Q: The target is ribosomal RNA small subunit methyltransferase G: MAAGVVSALARLDAALGLGLPASADDRLRRFEVLLRERALPYGLIAETDSGRIWERHVLDCLRAAAVVEPTDRAAYDLGSGAGLPGVVVAIARPGLEVLLVESRRRRAAFLELAAEQLELPNVTVVGRRVEDLGDRVDLCFARALAPLQRSWAMARRLLRPGGRLVYFAGRGSRAPERLLGAVSIRLLETSVLERSGPLVIMTQQ

The starting nanobody, numbered sequentially rather than by an antibody scheme, is: QLQLVESGGGLVQAGGSMRLSCAASRNIADDVMGWHRQAPGKQRELVAKISSDKAMYADSVKGRFTISRDNTKNTVYLQMNSLKVEDTAVYYCAARGPNRASQYWGQGTQVTVSS

Structure prediction before any mutation:
């Protein structure tokens, strides 16, 4: 909707208190173009999403920026694929170093292209498998990676004490009551994105 | 182990130029090298990084700062031109090895830009 109607981006920013940098709107729109023109033809995102890239991928991923705390310094985007959510989080949080973990060469090449064209100095592509990583970080992101319990198992080794996994769950999903090594589990929900499931945020002991 | 030692900081008038150097204790050709800065009371922020001779910059310094490296000397440079008072900060050299998420940090060098 045009003048007099607040955009979905603006509503999401307000609802989650994102505090986006001035350059974020332009970079997010340029990322949408890269997803449409490069990622979609290469099969990195579903062809059925071609008409909904902005809401289904870009705005959906932007919610993860709300979980980033001022003291967080580094994050892994586990199995980053088309950079979802890692590139979106890096745009929204220039103070966070986001490591896009992706072992497949063609996918990693797309991620390098995105980091260069969007001018994201806080993005580094790590062309390794998740199991080959050893260093601990403050945050991990998992979107379309694996079921929740398996994603948590992968992330635990890579999180500092008090670090969190942000897991993108499907619609209607509930948080598990307990997970081995998780000192807390909470949900982040918003009515702005009616078709999205919650984020499940799990904190490492 | 990697040690990083910054040098070249000091006092400069606004509009001036300054070059920082960062000497590494080993070969850094395969590392992601960067410069960060921390102004009083603010969080440390990335200024510039260089990987495989590709340089990237924070929006606040683009067009004014240039990162480069000389792998034969294991040294990374930050050329800072058109300096502004808001560039005043402690500047830190950082390195991340090819297989690591965590970074090595230098001790920092003070840059003070006076009006």
């Amino acid at each position: 909707m045009a003048a007099g109607v607040v955009s979905a981006l603006a509503r999401l920013d307000a609802a989650l208190g994102l505090g986006l940098p001035a350059s974020a709107d332009d970079r997010l729109r340029r990322f949408e173009v890269l997803l449409r023109e490069r990622a979609l033809p290469y099969g990195l995102i579903a062809e059925t999403d071609s008409g909904r890239i902005w809401e289904r991928h870009v705005l959906d991923c932007l919610r993860a920026a709300a979980v980033v705390e001022p003291t967080d310094r580094a994050a892994y985007d586990l199995g980053s694929g088309a950079g979802l959510p890692g590139v979106v989080v890096a745009i929204a949080r220039p103070g966070l170093e986001v490591l896009l973990v992706e072992s497949r060469r063609r996918r990693a090449a797309f991620l390098e292209l995105a980091a260069e064209q969007l001018e994201l100095p806080n993005v580094t592509v790590v062309g390794r498998r998740v199991e080959d990583l050893g260093d601990r970080v403050d945050l991990c992101f998992a979107r379309a990676l694996a079921p929740l319990q398996r994603s948590w198992a992968m992330a635990r080794r890579l999180l500092r004490p008090g670090g969190r996994l942000v897991y993108f769950a499907g619609r209607g999903s509930r948080a598990p009551e307990r997970l081995l090594g998780a000192v807390s589990i909470r949900l982040l929900e918003t009515s702005v994105l009616e078709r999205s499931g919650p984020l499940v945020i799990m904190t490492q002991q | 182990q990697l040690q990083l030692v910054e040098s070249g900081g000091g006092l400069v008038q606004a509009g001036g130029s300054m070059r920082l150097s960062c000497a590494a204790s080993r070969n850094i050709a395969d590392d992601v090298m960067g410069w960060h800065r921390q102004a009083p009371g603010k969080q440390r922020e990335l200024v510039a990084k260089i990987s495989s001779d590709k340089a990237m910059y924070a929006d606040s310094v683009k067009g004014r700062f240039t990162i480069s490296r000389d792998n034969t000397k294991n040294t990374v440079y930050l050329q800072m031109n058109s300096l502004k008072v808001e560039d005043t900060a402690v500047y830190y050299c950082a390195a991340r090895g090819p297989n690591r998420a965590s970074q090595y940090w230098g001790q920092g060098t003070q840059v003070t830009v006076s009006s």

A: All structures and effects here come from computational prediction, not measurement, and real binding may differ.

Q: What does A101→V/S102→V in the binder's CDR3 do to predicted affinity?

A: It raises it, and this variant becomes the parent. Valine 101 keeps alanine's backbone hydrogen bond to target D135 and adds packing against that residue and target Y76, L99 and V137. Position 102 gives up its hydrogen bonds to D135. Covering a largely hydrophobic patch may outweigh that loss, but neither mutation can be credited alone.

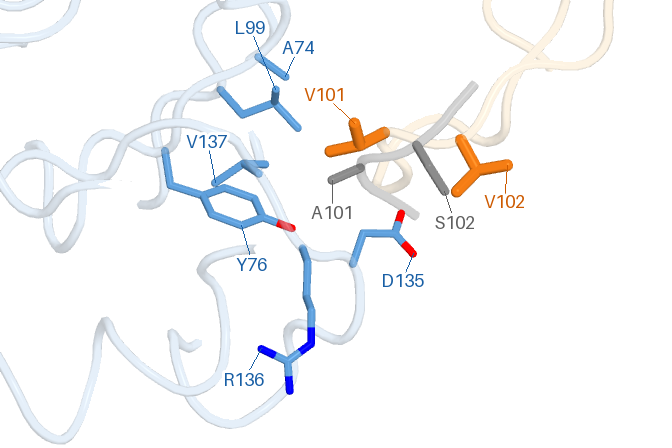
A101→V/S102→V near target Y76, L99, D135 and V137, with old side chains gray, new ones orange and target residues blue. In every panel, a dashed line is a polar contact in that particular model; a bond that most other predictions lack is treated as absent in the text.

Q: Does V102→N leave the modelled affinity intact?

A: No, it drops. Either side chain only grazes target D135, so the local contacts don't explain why. Elsewhere, binder R96 loses its hydrogen bond and packing with target T124, and binder R44 approaches the similarly charged target R73, both of which may contribute.

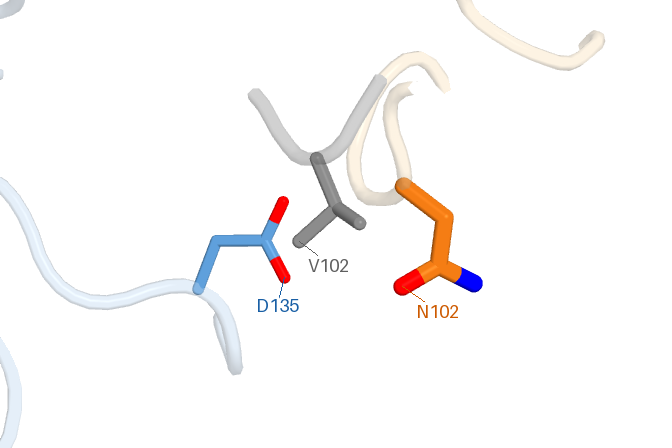
V102→N beside target D135, with the parent overlaid on the new pose.

Q: Is binding impaired by Y57→F/R100→S?

A: Yes, it is predicted to be. Position 57 in CDR2 just brushes target P121 with or without its hydroxyl. In CDR3, R100 lies against target D135 and forms a salt bridge, whereas serine offers only a hydrogen bond. The lost charge pair is a plausible cause, though this variant doesn't isolate it.

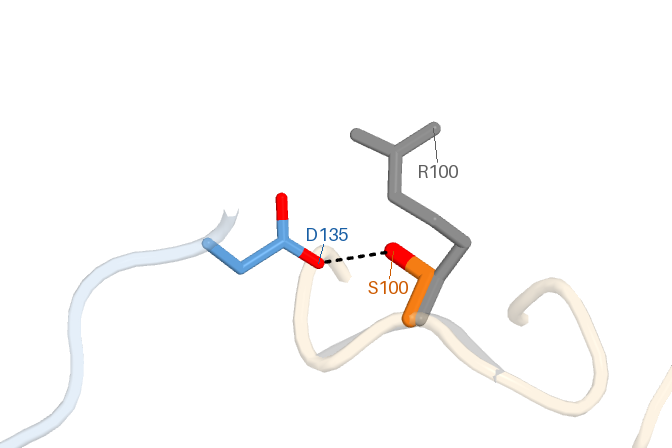
R100→S beside target D135.

Q: If the parent acquires P98→H/V102→D, which way does binding move?

A: Sharply downward, the prediction suggests. Binder P98 lightly touches target T124 and V126, while histidine finds no steady contact. Aspartate 102 puts a negative charge near target D135, where repulsion is likely. Binder K49 and R96 also lose their hydrogen bonds to T124.

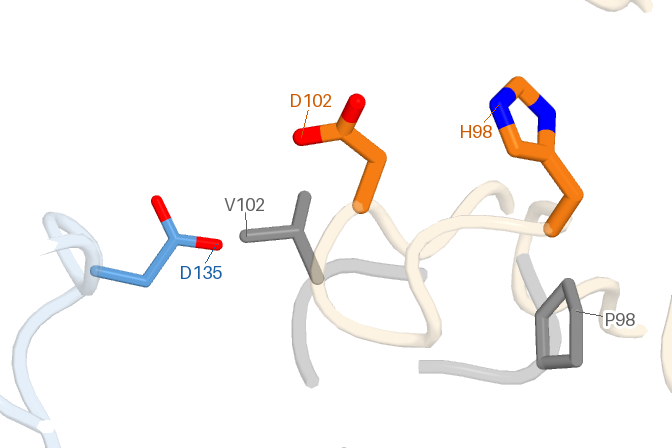
P98→H/V102→D with target D135, the parent overlaid on the new pose.

Q: Does V101→H weaken binding?

A: Yes, predicted binding falls steeply. Histidine leaves valine's site on target Y76, L99 and V137 and loses the backbone hydrogen bond to D135. It instead rests on target L133 and hydrogen-bonds to the backbone of G134. The original site probably cannot accommodate a larger, more polar ring.

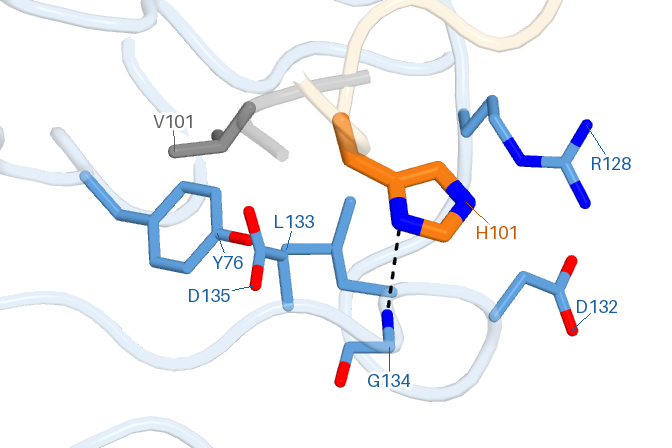
V101→H near target Y76, L133, G134 and D135, with the parent overlaid on the new pose.

Q: What does M56→W/V101→R do to affinity?

A: It greatly reduces the expected affinity, and no reliable bound arrangement emerges. In the parent, M56 of CDR2 nestles against target A115, E116, L120 and P121, while V101 covers the hydrophobic patch. A bulky ring could crowd the first site and a long, charged side chain could disrupt the second, but their effects can't be separated.

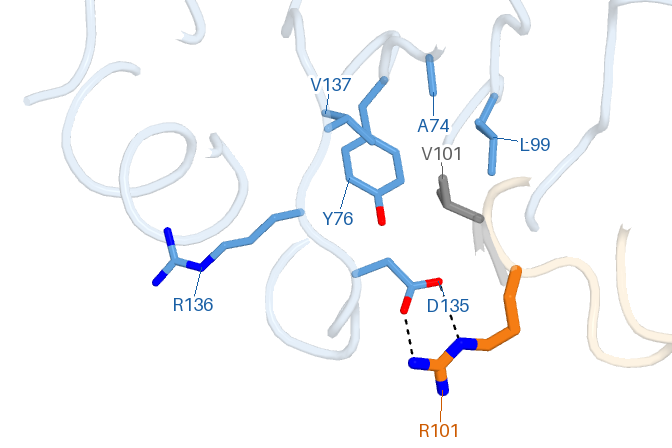
V101→R with target Y76, L99, D135 and V137.

Q: Does P98→L leave affinity intact?

A: Yes, computed affinity is about the same, and the parent stays. Proline skims target T124 and V126, and leucine skims only T124, so the larger hydrophobic side chain appears to find nothing extra to cover.

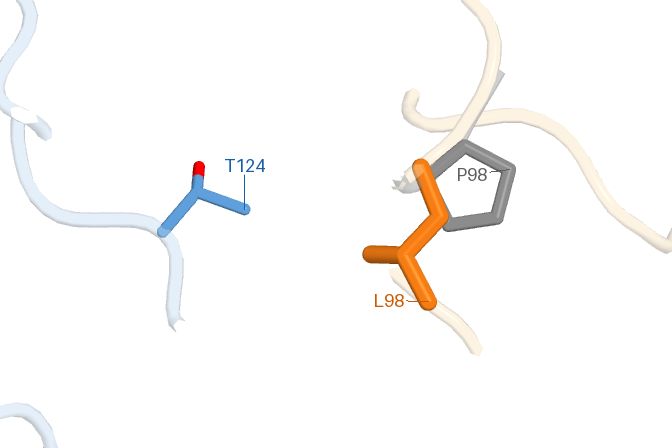
P98→L beside target T124.

Q: Is binding impaired by K54→S?

A: Yes, severely, in the prediction. This CDR2 lysine forms a salt bridge with E116 on a target helix, which the short, neutral serine hardly reaches. Binder R96 also lets go of target T124, and binder R100 gains a salt bridge with target E112. As a single mutation, this points to the lysine's importance, probably through its charge and reach.

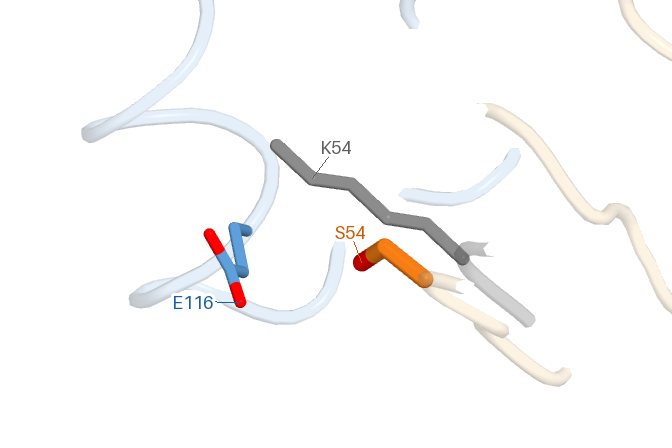
K54→S beside target E116.

Q: Suppose the parent takes on R96→Y/R100→K. Where does binding go?

A: Far downward, by prediction, with no trustworthy placement of the binder. In the parent, R96 forms a salt bridge with target E97 and a hydrogen bond with T124, while R100 pairs with target D135. Tyrosine removes one charge, and lysine keeps the other but lacks arginine's broad hydrogen-bonding head. Either could matter.

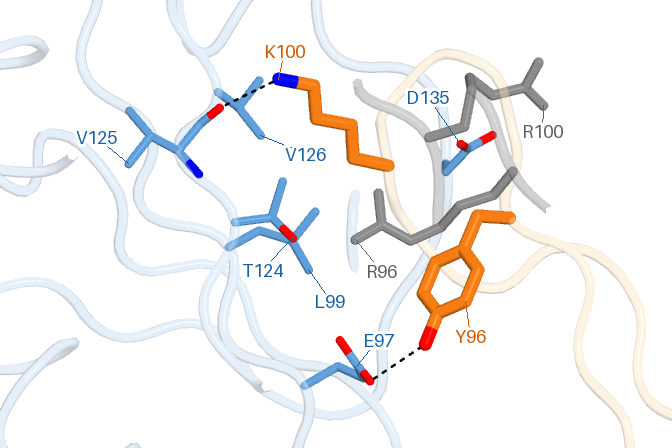
R96→Y/R100→K with target E97, T124 and D135.

Q: Does Y57→K/V102→K weaken binding?

A: Yes, modelled binding is much weaker. Like the residues they replace, the lysines make only glancing contact, 57 with target P121 and 102 with target D135, and K102 forms no salt bridge. The binder shifts, its R96 leaving target T124 and its R44 nearing target R73, so the cost may lie in that rearrangement.

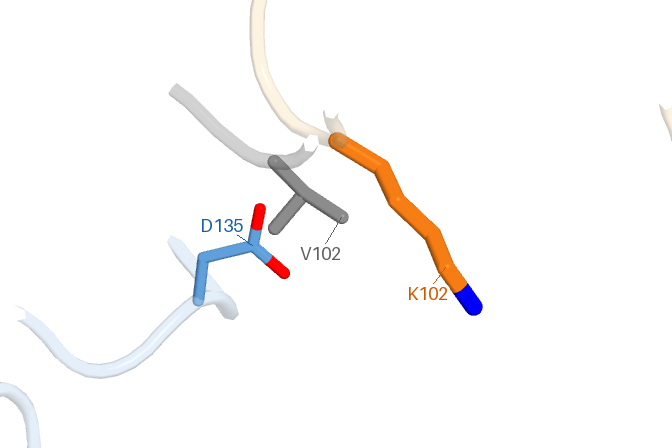
V102→K beside target D135, with the parent overlaid on the new pose.

Q: What does K54→N/R96→Y do to affinity?

A: It cuts predicted affinity heavily and leaves the complex too uncertain to read new contacts from. Neutral residues replace the binder's positive partners for target E116 and E97, so the loss of two salt bridges is a reasonable explanation.

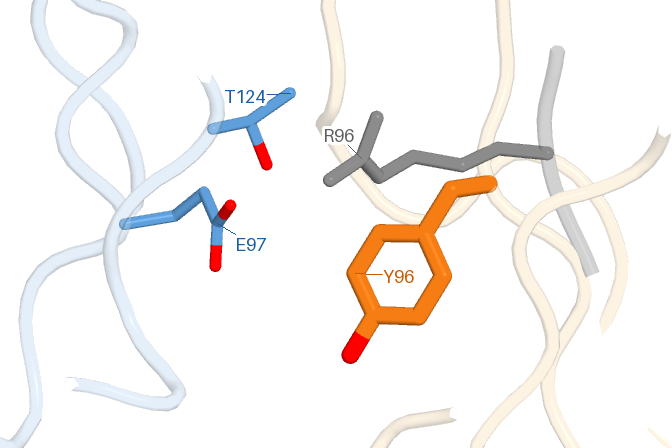
R96→Y near target E97 and T124, with the variant overlaid on the parent's pose.

Q: Does P98→K leave affinity intact?

A: No, computed affinity actually increases, making this the new parent. Lysine keeps proline's faint contact with target T124 and V126 and adds an equally faint one with V125. No salt bridge appears, and the contacts don't account for the gain.

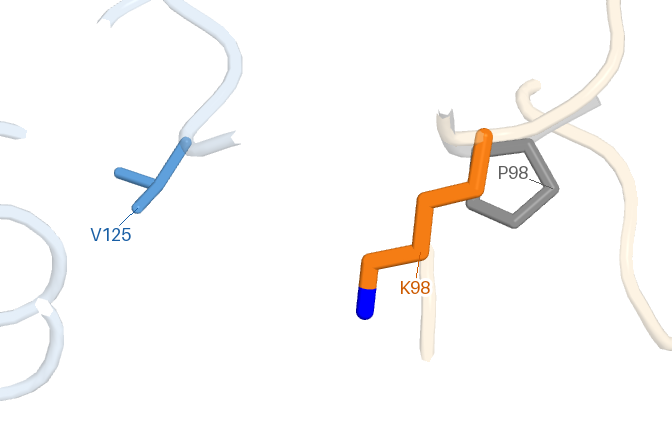
P98→K beside target V125.

Q: Is binding impaired by I28→V/N99→D?

A: No, it is predicted to stay about level, so neither mutation is kept. Position 28 in CDR1 has no steady target contact either way. Binder residue 99 still lies against target V126 and R128, and aspartate adds a salt bridge with R128. The cost of stripping water from those charges may cancel the benefit.

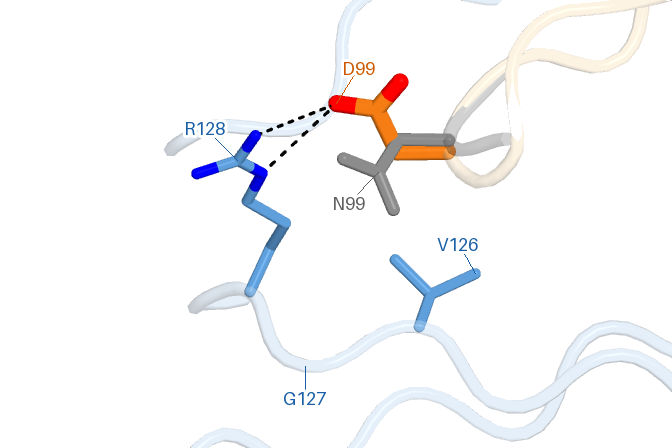
N99→D near target V126, G127 and R128.

Q: If the parent acquires V32→I/V101→A, which way does binding move?

A: Upward, the prediction says, and both mutations carry forward. In CDR1, isoleucine 32 just reaches target T124, where valine has no steady contact. Alanine 101 gives up target Y76 and V137 but keeps L99 and D135, including the backbone hydrogen bond. Binder V102 gains packing and its own backbone hydrogen bond with D135. The smaller residue may let the loop settle closer, though the pair shares the credit.

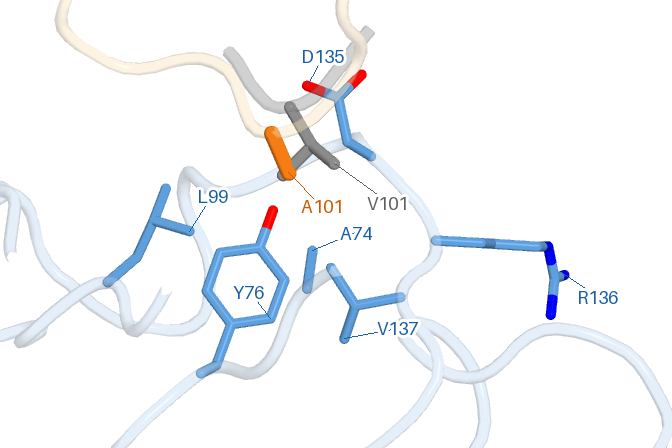
V101→A with target Y76, L99, D135 and V137.

Q: Does K49→W/K98→F weaken binding?

A: Yes, expected binding is far weaker, and no dependable complex is predicted. In the parent, K49 of CDR2 hydrogen-bonds to the backbone of target P121 and V123, an arrangement that bulky tryptophan is unlikely to reproduce. Phenylalanine also replaces the favorable lysine at 98, near target T124 and V126, so either mutation may be responsible.

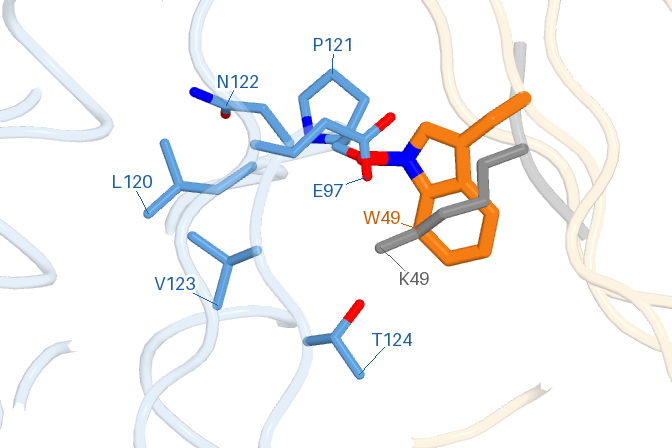
K49→W near target P121, N122, V123 and T124.

Q: Which design comes out best overall?

A: The one carrying V32→I/P98→K/S102→V, with position 101 back at alanine. It is predicted to bind far better than the start, with a confidently modelled interface: QLQLVESGGGLVQAGGSMRLSCAASRNIADDIMGWHRQAPGKQRELVAKISSDKAMYADSVKGRFTISRDNTKNTVYLQMNSLKVEDTAVYYCAARGKNRAVQYWGQGTQVTVSS

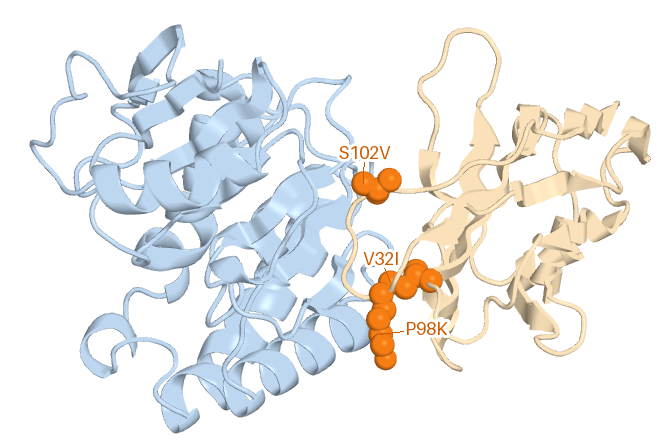
The final complex, with the target pale blue, the binder pale orange and side chains that differ from the start as orange spheres.

Q: What does this target want from a binder?

A: The predictions favor long, positive side chains facing its acidic residues: binder K54 with target E116, R96 with E97, and R100 with D135. The evidence is clearest for K54, the only one mutated alone. They also favor keeping binder K49 against the target backbone and the flexible, hydrophobic M56 against target P121, though both are changed only in pairs. In the framework, binder Q43, L46, D59 and K62 meet target R73, P121, R27 and E119 respectively, but no variant probes them.

In CDR3, the predictions prefer lysine at 98 and accept asparagine or aspartate at 99. They favor small, nonpolar residues at 101 and 102, best of all alanine and valine alongside I32, with both backbones bonded to target D135. They argue against histidine at 101 and asparagine at 102 and, less directly, against charges at those positions or bulky aromatics at 49, 56 and 96.